The starting design is a nanobody set against a GSKIP domain-containing protein from the fungal family Marasmiaceae, possibly a single domain of that protein. Every structure and effect described here is a computed prediction, not a measurement.

Target sequence: MEGSTGSFYRDELRKALSEQRSAIEVYSVLRYTSLDAHASVTLLEGKVIYVILTERGFAIVQGSDWDRTHVFESLEGLLQSASSLYAMEKQRQLFEALERLSNSH

Starting nanobody: EVQLQESGGGLVQAGGSLRLSCAASGRTSSIVLMGWFRQAPGKEREFVAEIYLDLGITYYADSVKGRFTISRDNAKNTVYLQMNSLKPEDTAVYYCAADDVYLGEGKYWGQGTQVTVSS

The predicted pose of the binder on its target:
């Protein structure tokens, strides 16, 4: 839907999630407005969380108190707080990248 | 695959009420969000209401807030839209929609149910 007003947060959330695709199981972009975007994220642990992006940053939707939860400046920080397997996978990827670098001379 | 079946539409006088139902069947275990959209003649489909199935959290379009209530019966895989204080402007085809963790972007849609509010 080209030219749809209010897709900025949807587009930013999709971009952020796609960059983390290797360290989560799957995501789906849900409803958005001109002020926010929502997504479901299935963590490597198998648990589903719901992420909202607003002008304040990223937050995890938790019950009726979602707007009182911590706001993260980055999706990476949010995922690291919610998923120990995310943190482990990012560490594994870093190790592989460093090994590739050391093997290239 | 998920099938969505709406029911409960009809003709009602302004100020009246209707209750819509949407039953989900098939591979429903991965559905995380269900809701309602509507499309009036000559207009684009617009959001009405939604509910996060595990959390029970709801959201409404401004045009229906205070008049419509969405709810869910988890045992029946069914969501309901209670529509009170109906206005002629609410006349539309109402579509049930469901979001699945695996779709990426996009929704399952029902066939729609007509709601007509006469003055």
């Amino acid at each position: 839907m080209e030219g749809s007003t209010g897709s900025f947060y949807r587009d930013e959330l999709r971009k952020a999630l796609s960059e983390q695709r290797s360290a989560i199981e799957v995501y789906s972009v849900l409803r958005y407005t001109s002020l926010d975007a929502h997504a479901s994220v299935t963590l490597l642990e198998g648990k589903v969380i719901y992420v909202i992006l607003t002008e304040r940053g990223f937050a995890i939707v938790q019950g009726s108190d979602w707007d009182r939860t911590h706001v993260f400046e980055s999706l990476e920080g949010l995922l690291q707080s919610a998923s120990s397997l995310y943190a482990m996978e990012k560490q594994r990827q870093l190790f592989e990248a460093l090994e590739r670098l050391s093997n290239s001379h | 695959e998920v099938q969505l079946q709406e029911s409960g539409g009809g003709l009602v006088q302004a100020g009246g009420s209707l209750r819509l139902s949407c039953a989900a069947s098939g591979r429903t275990s991965s559905i995380v969000l269900m809701g309602w959209f509507r499309q009036a003649p000559g207009k684009e489909r617009e959001f009405v209401a939604e509910i996060y199935l595990d959390l029970g959290i709801t959201y409404y379009a401004d045009s229906v807030k205070g008049r419509f209530t969405i709810s869910r019966d988890n045992a029946k895989n069914t969501v309901y839209l209670q529509m009170n204080s109906l206005k002629p402007e609410d006349t539309a085809v109402y579509y049930c929609a469901a979001d699945d963790v695996y779709l990426g972007e996009g929704k399952y849609w029902g066939q729609g149910t007509q709601v007509t509010v006469s003055s």

Residues are numbered sequentially along each chain, not by an antibody scheme. The nanobody lies across the target's strands. Its CDR1 touches target L30 and Y50, while CDR2 reaches R31, H38, Y50 and the loop at Q62 and G63. CDR3 makes hydrogen bonds to the target backbone at S28 and V29, and salt bridges to R10 and R14. Replacements always refer to the binder.

## Variant 1: D99W

Binder D99, in CDR3, rests against target L30. Compared with the starting design, D99W is predicted to give a far better binder. The tryptophan touches both L30 and R31, and binder F37 and Y59 gain contacts with target R31 and I52. A broad ring probably suits leucine and the hydrocarbon stem of arginine better than a small charged group does. This becomes the working design.

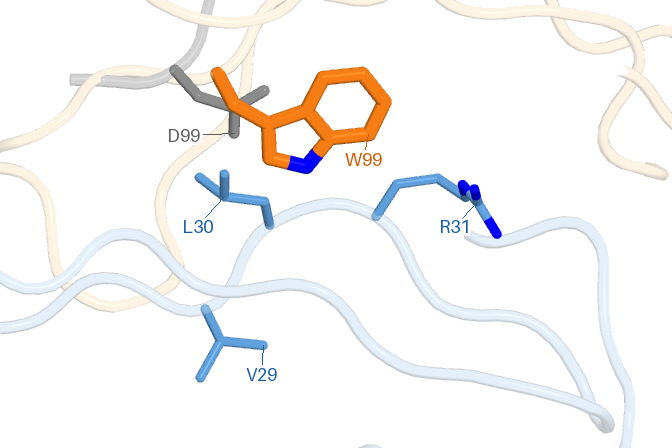
D99W beside target V29, L30 and R31, with the old side chain gray, the new one orange and target residues blue. Each close-up shows one of several predicted models, with close polar atoms joined by dashes; the text goes by what most predictions agree on, which may be fewer bonds.

## Variant 2: W99E

Binder W99, lying over target L30 and R31, becomes glutamate. Should W99E be adopted, the target is expected to be held far more weakly. No reliable pose emerges. An acid might pair with R31, but that apparently cannot make up for the lost ring. W99 stays.

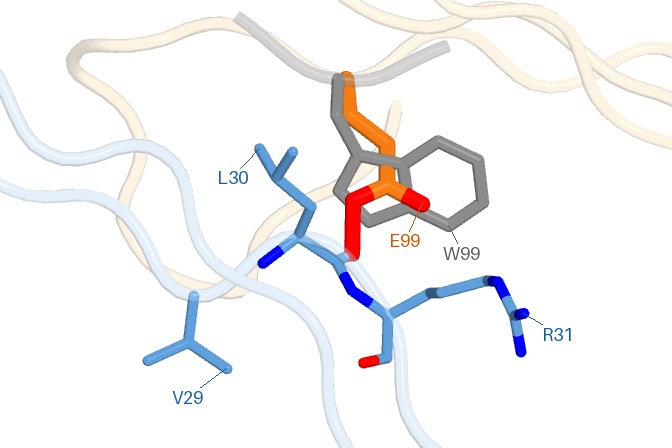
W99E with target V29, L30 and R31.

## Variant 3: Y52D and Y59D

In CDR2, Y52 hydrogen-bonds to target H38 and touches Y50 and V61, while Y59 meets target H38, I52 and W66. Changing both to aspartate leaves the predicted hold far looser than the working design's. The binder has no convincing placement. Two charges probably suit this largely nonpolar patch poorly, though their effects cannot be separated. Both are discarded.

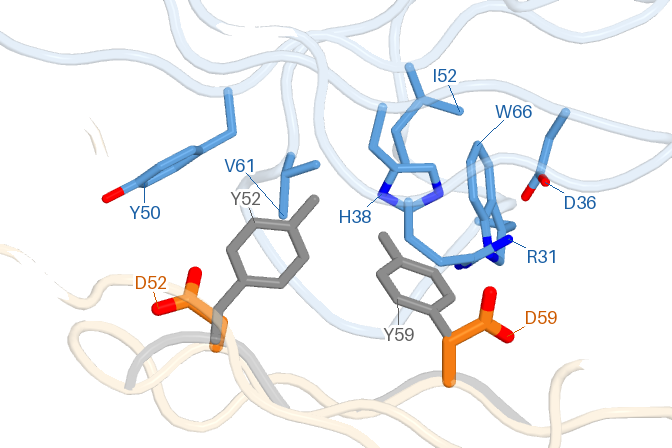
Y52D and Y59D, laid onto the earlier pose, near target H38, Y50, I52, V61 and W66.

## Variant 4: L103Y

L103, in CDR3, only grazes target S28. Against the working design, L103Y is predicted to leave binding essentially unchanged. The tyrosine also just brushes S28, so its ring seems to find little to use. Neighboring binder residues lose backbone hydrogen bonds to S28 and V29 at no evident cost. L103 is kept.

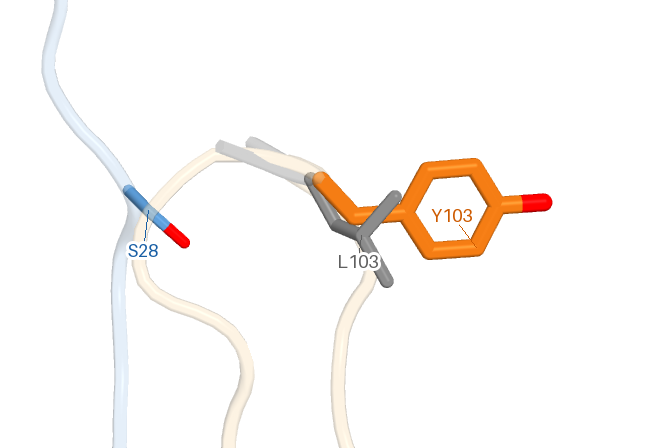
L103Y next to target S28.

## Variant 5: E50Y

Binder E50, in CDR2, lies against target R31 and forms a salt bridge with it. With E50Y adopted, the target is expected to be held far more weakly. The tyrosine still touches R31 but cannot pair with its charge, and binder F37, Y52 and I57 each lose a contact. The missing salt bridge is a likely cause, perhaps along with the added bulk. The glutamate stays.

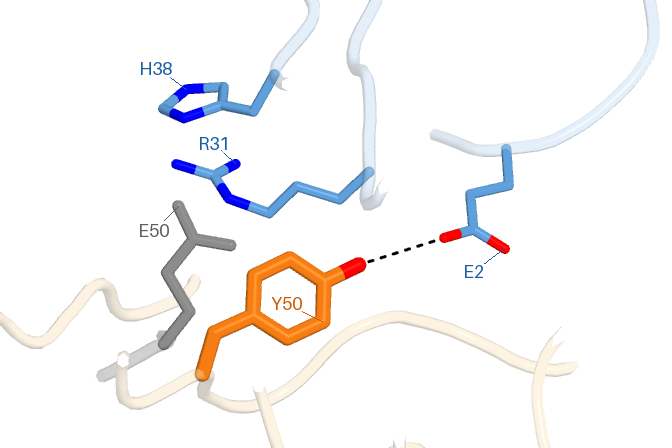
E50Y with target E2, R31 and H38.

## Variant 6: Y52Q and E105Y

Binder Y52 engages target H38, Y50 and V61, and E105 in CDR3 touches target V29 and forms a salt bridge with R14. Together, Y52Q and E105Y leave the modelled hold far looser. The nanobody takes a different pose, with Q52 touching only target Y50 and Y105 skimming target R56 and T69. Losing either anchor could explain the shift. Neither replacement is kept.

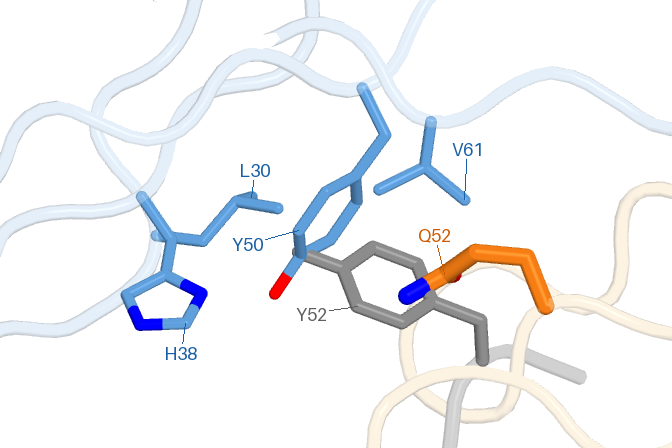
Y52Q among target L30, H38, Y50 and V61.

## Variant 7: Y59F and V101I

Binder Y59 sits against target H38, I52 and W66, and V101 in CDR3 hydrogen-bonds through its backbone to target S28. Against the working design, Y59F with V101I is predicted to make a better binder. F59 retains the tyrosine's partners and adds V61, while I101 keeps the backbone bond. Shedding the hydroxyl may help the ring settle among nonpolar neighbors, but neither replacement is tested alone. Both enter the working design.

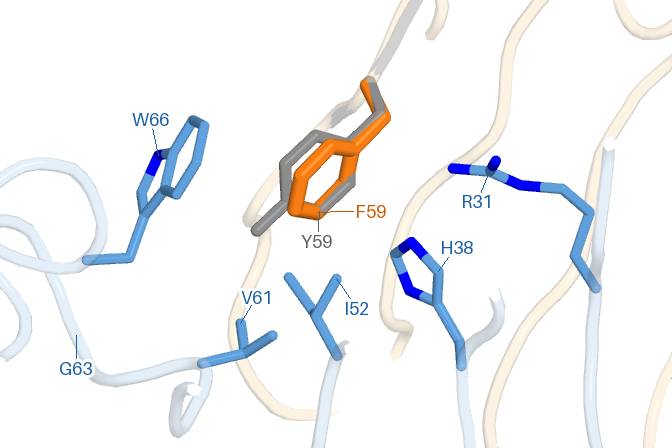
Y59F near target H38, I52, V61 and W66.

## Variant 8: E50D and Y102S

Binder E50 pairs with target R31, and Y102 in CDR3 makes only slight contact with target S28. Should E50D and Y102S be adopted, the target is predicted to be held more tightly. The shorter acid preserves the salt bridge, and S102 has no consistent partner. Binder D54 and D100 lose hydrogen bonds to the target, so the contacts do not explain the gain. Both replacements are carried forward, with the credit undivided.

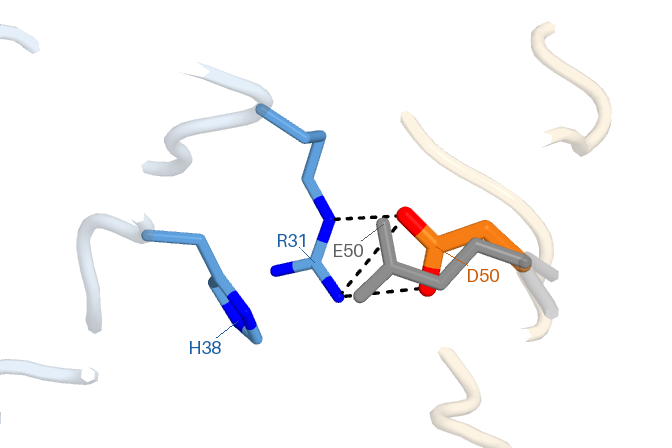
E50D beside target R31 and H38.

## Variant 9: Y52W and I57Q

Binder Y52 contacts target H38, Y50 and V61, while I57 in CDR2 covers the target loop from V61 to G63. Y52W with I57Q leaves the predicted hold far looser than the working design's. No dependable pose is found. Tryptophan may be too large for the tyrosine's place, or glutamine too polar for the loop. The pair is set aside.

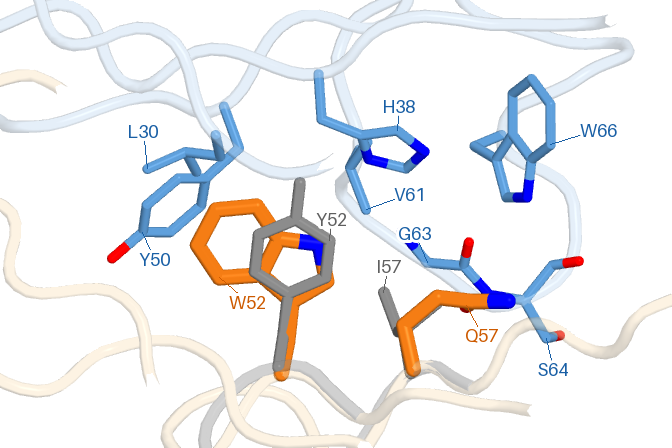
Y52W and I57Q, laid onto the earlier pose, with target H38, Y50, V61 and G63.

## Variant 10: Y52N

Here binder Y52, with its hydrogen bond to target H38 and its contacts with Y50 and V61, is changed alone. Against the working design, Y52N is predicted to leave a poorer binder. Asparagine touches only target Y50, and binder F59 loses target I52. New contacts from binder L33 and D54 evidently do not compensate. A short polar side chain probably cannot span the three residues that tyrosine reaches. Y52 remains.

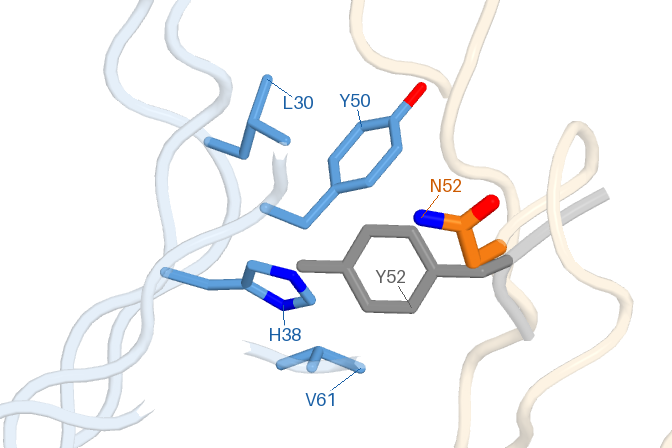
Y52N with target L30, H38, Y50 and V61.

## Variant 11: W99F

Binder W99, which covers target L30 and R31, becomes phenylalanine. If W99F is adopted, the target is expected to be held about equally tightly. The smaller ring touches the same two residues, suggesting that an aromatic face matters more here than tryptophan's extra size or its ring nitrogen. The working design keeps W99.

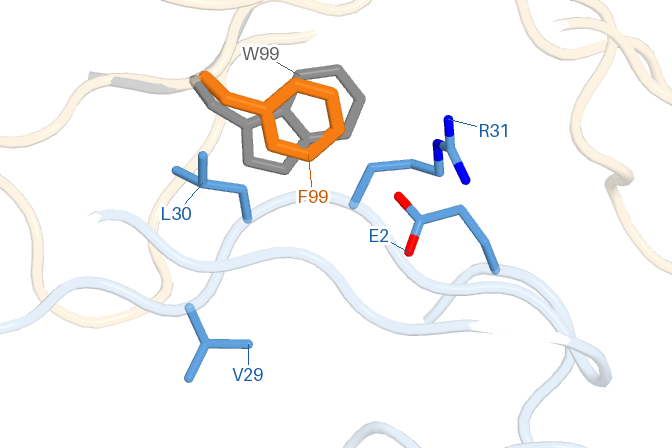
W99F with target V29, L30 and R31.

## Variant 12: V32S and Y52V

V32, in CDR1, touches target L30 and Y50, beside binder Y52 on target H38, Y50 and V61. V32S with Y52V leaves the computed hold far looser. The complex has no trustworthy pose. Both replacements remove nonpolar surface around target Y50, a plausible cause, although the share due to V32S is unknown. Neither is retained.

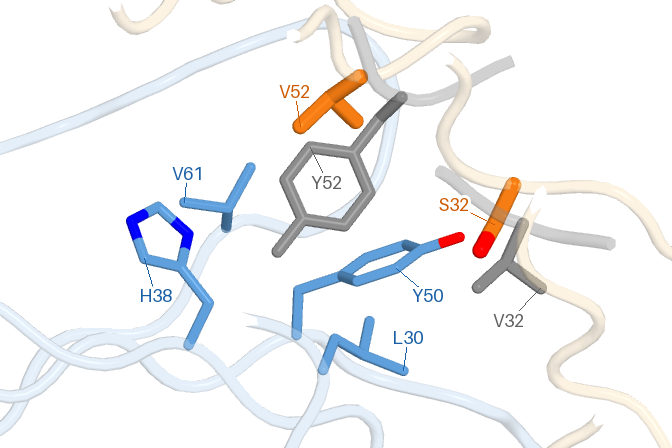
V32S and Y52V near target L30, H38, Y50 and V61.

## Variant 13: D50F and L55V

Binder D50 forms the salt bridge with target R31, and L55 in CDR2 leans on target Y50 and V61. Against the working design, D50F with L55V is predicted to give a far poorer binder. F50 touches R31 and H38 without pairing charges, V55 has no lasting contact, and framework F37 and F47 lose target R31 and T33. As with E50Y, a ring seems a poor substitute for the acid, but the shortened residue 55 may also contribute. Both are dropped.

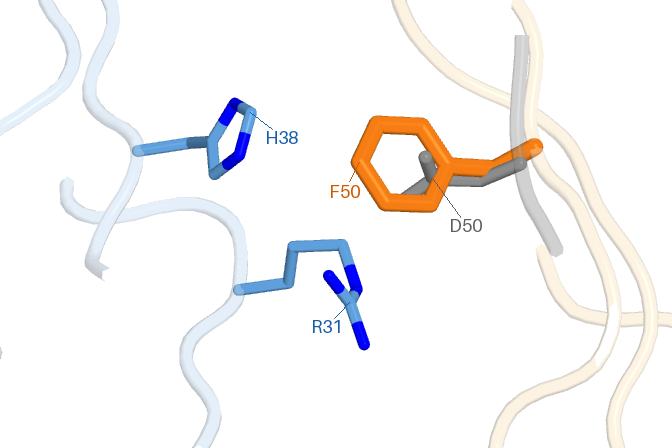
D50F beside target R31 and H38.

## Variant 14: F59A and W99L

Binder F59 contacts target H38, I52, V61 and W66, and W99 lies on target L30 and R31. Should F59A and W99L be adopted, the target is expected to be held far more weakly. No credible pose results. Both new side chains are nonpolar, so hydrophobic character alone appears insufficient, and at least one site probably needs a ring's size or shape. Both rings stay.

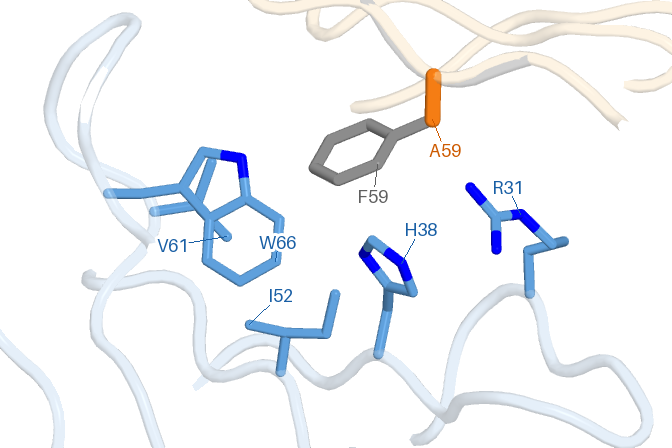
F59A, laid onto the earlier pose, with target H38, I52, V61 and W66.

## Variant 15: D54S and G104L

D54 in CDR2 lightly brushes target Y50, and G104 in CDR3 does the same at target S28 and V29. D54S with G104L leaves the predicted hold about as it was. S54 has no regular partner, while L104 touches target Y27 and makes a backbone hydrogen bond with V29. Binder E105 also gains a salt bridge to target R10. These additions may be peripheral, or offset by D54S. The working design is unchanged.

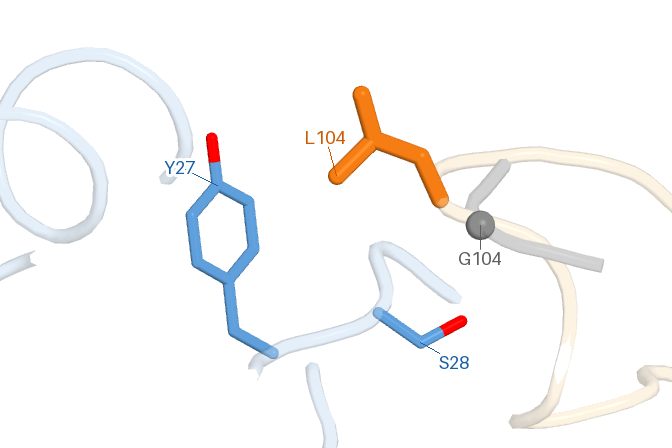
G104L next to target Y27 and S28.

## Variant 16: D50E and Y52L

Binder D50 pairs with target R31, and Y52 engages target H38, Y50 and V61. Against the working design, D50E with Y52L is predicted to leave a far poorer binder. E50 keeps the salt bridge and hydrogen-bonds to H38. L52 touches target H38 and Y50 but lacks the tyrosine's hydrogen bond, and both L52 and L55 miss target V61. Since earlier working designs tolerate E50, Y52L is the likelier cause, though it is not isolated. Neither is kept.

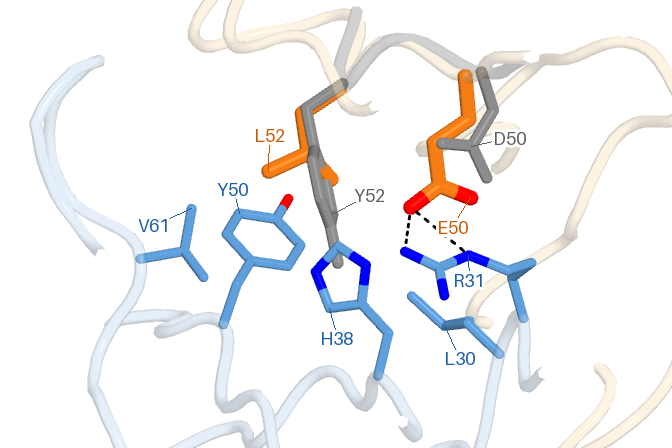
D50E and Y52L with target R31, H38, Y50 and V61.

## What the target wants

The best design overall is variant 8, carrying E50D, Y59F, D99W, V101I and Y102S. It has a confidently modelled interface and is predicted to bind far better than the starting nanobody.

Final sequence: EVQLQESGGGLVQAGGSLRLSCAASGRTSSIVLMGWFRQAPGKEREFVADIYLDLGITFYADSVKGRFTISRDNAKNTVYLQMNSLKPEDTAVYYCAAWDISLGEGKYWGQGTQVTVSS

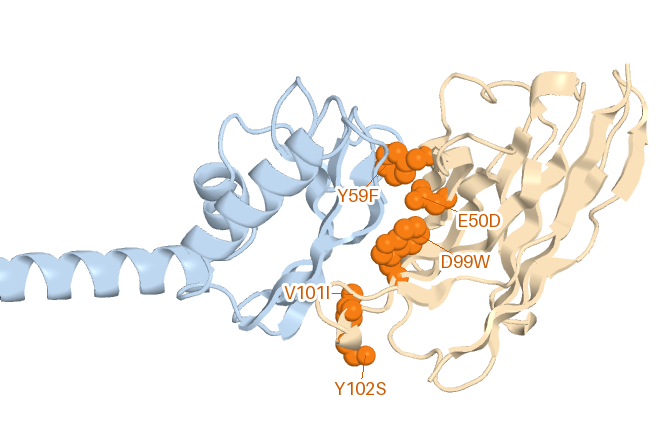
The whole final complex, with the target pale blue, the binder pale orange and side chains that differ from the start as orange spheres.

The predictions favor an aromatic residue, tryptophan or phenylalanine, at binder position 99 over target L30 and R31, with a short acid at 50 to pair with R31. They favor tyrosine at 52, spanning target H38, Y50 and V61, and every variant that replaces it fares worse. A ring at 59, phenylalanine in the best design, suits the patch around target I52 and W66.

Binder V32, L55 and I57 add nonpolar contacts and E105 pairs with target R14, although these four are changed only alongside other residues. Positions 54 and 102 to 104 appear more permissive, and extra contacts there need not improve predicted binding. The changes to avoid are an acid at 99, a ring in place of the acid at 50, and the loss of the rings at 52 and 59.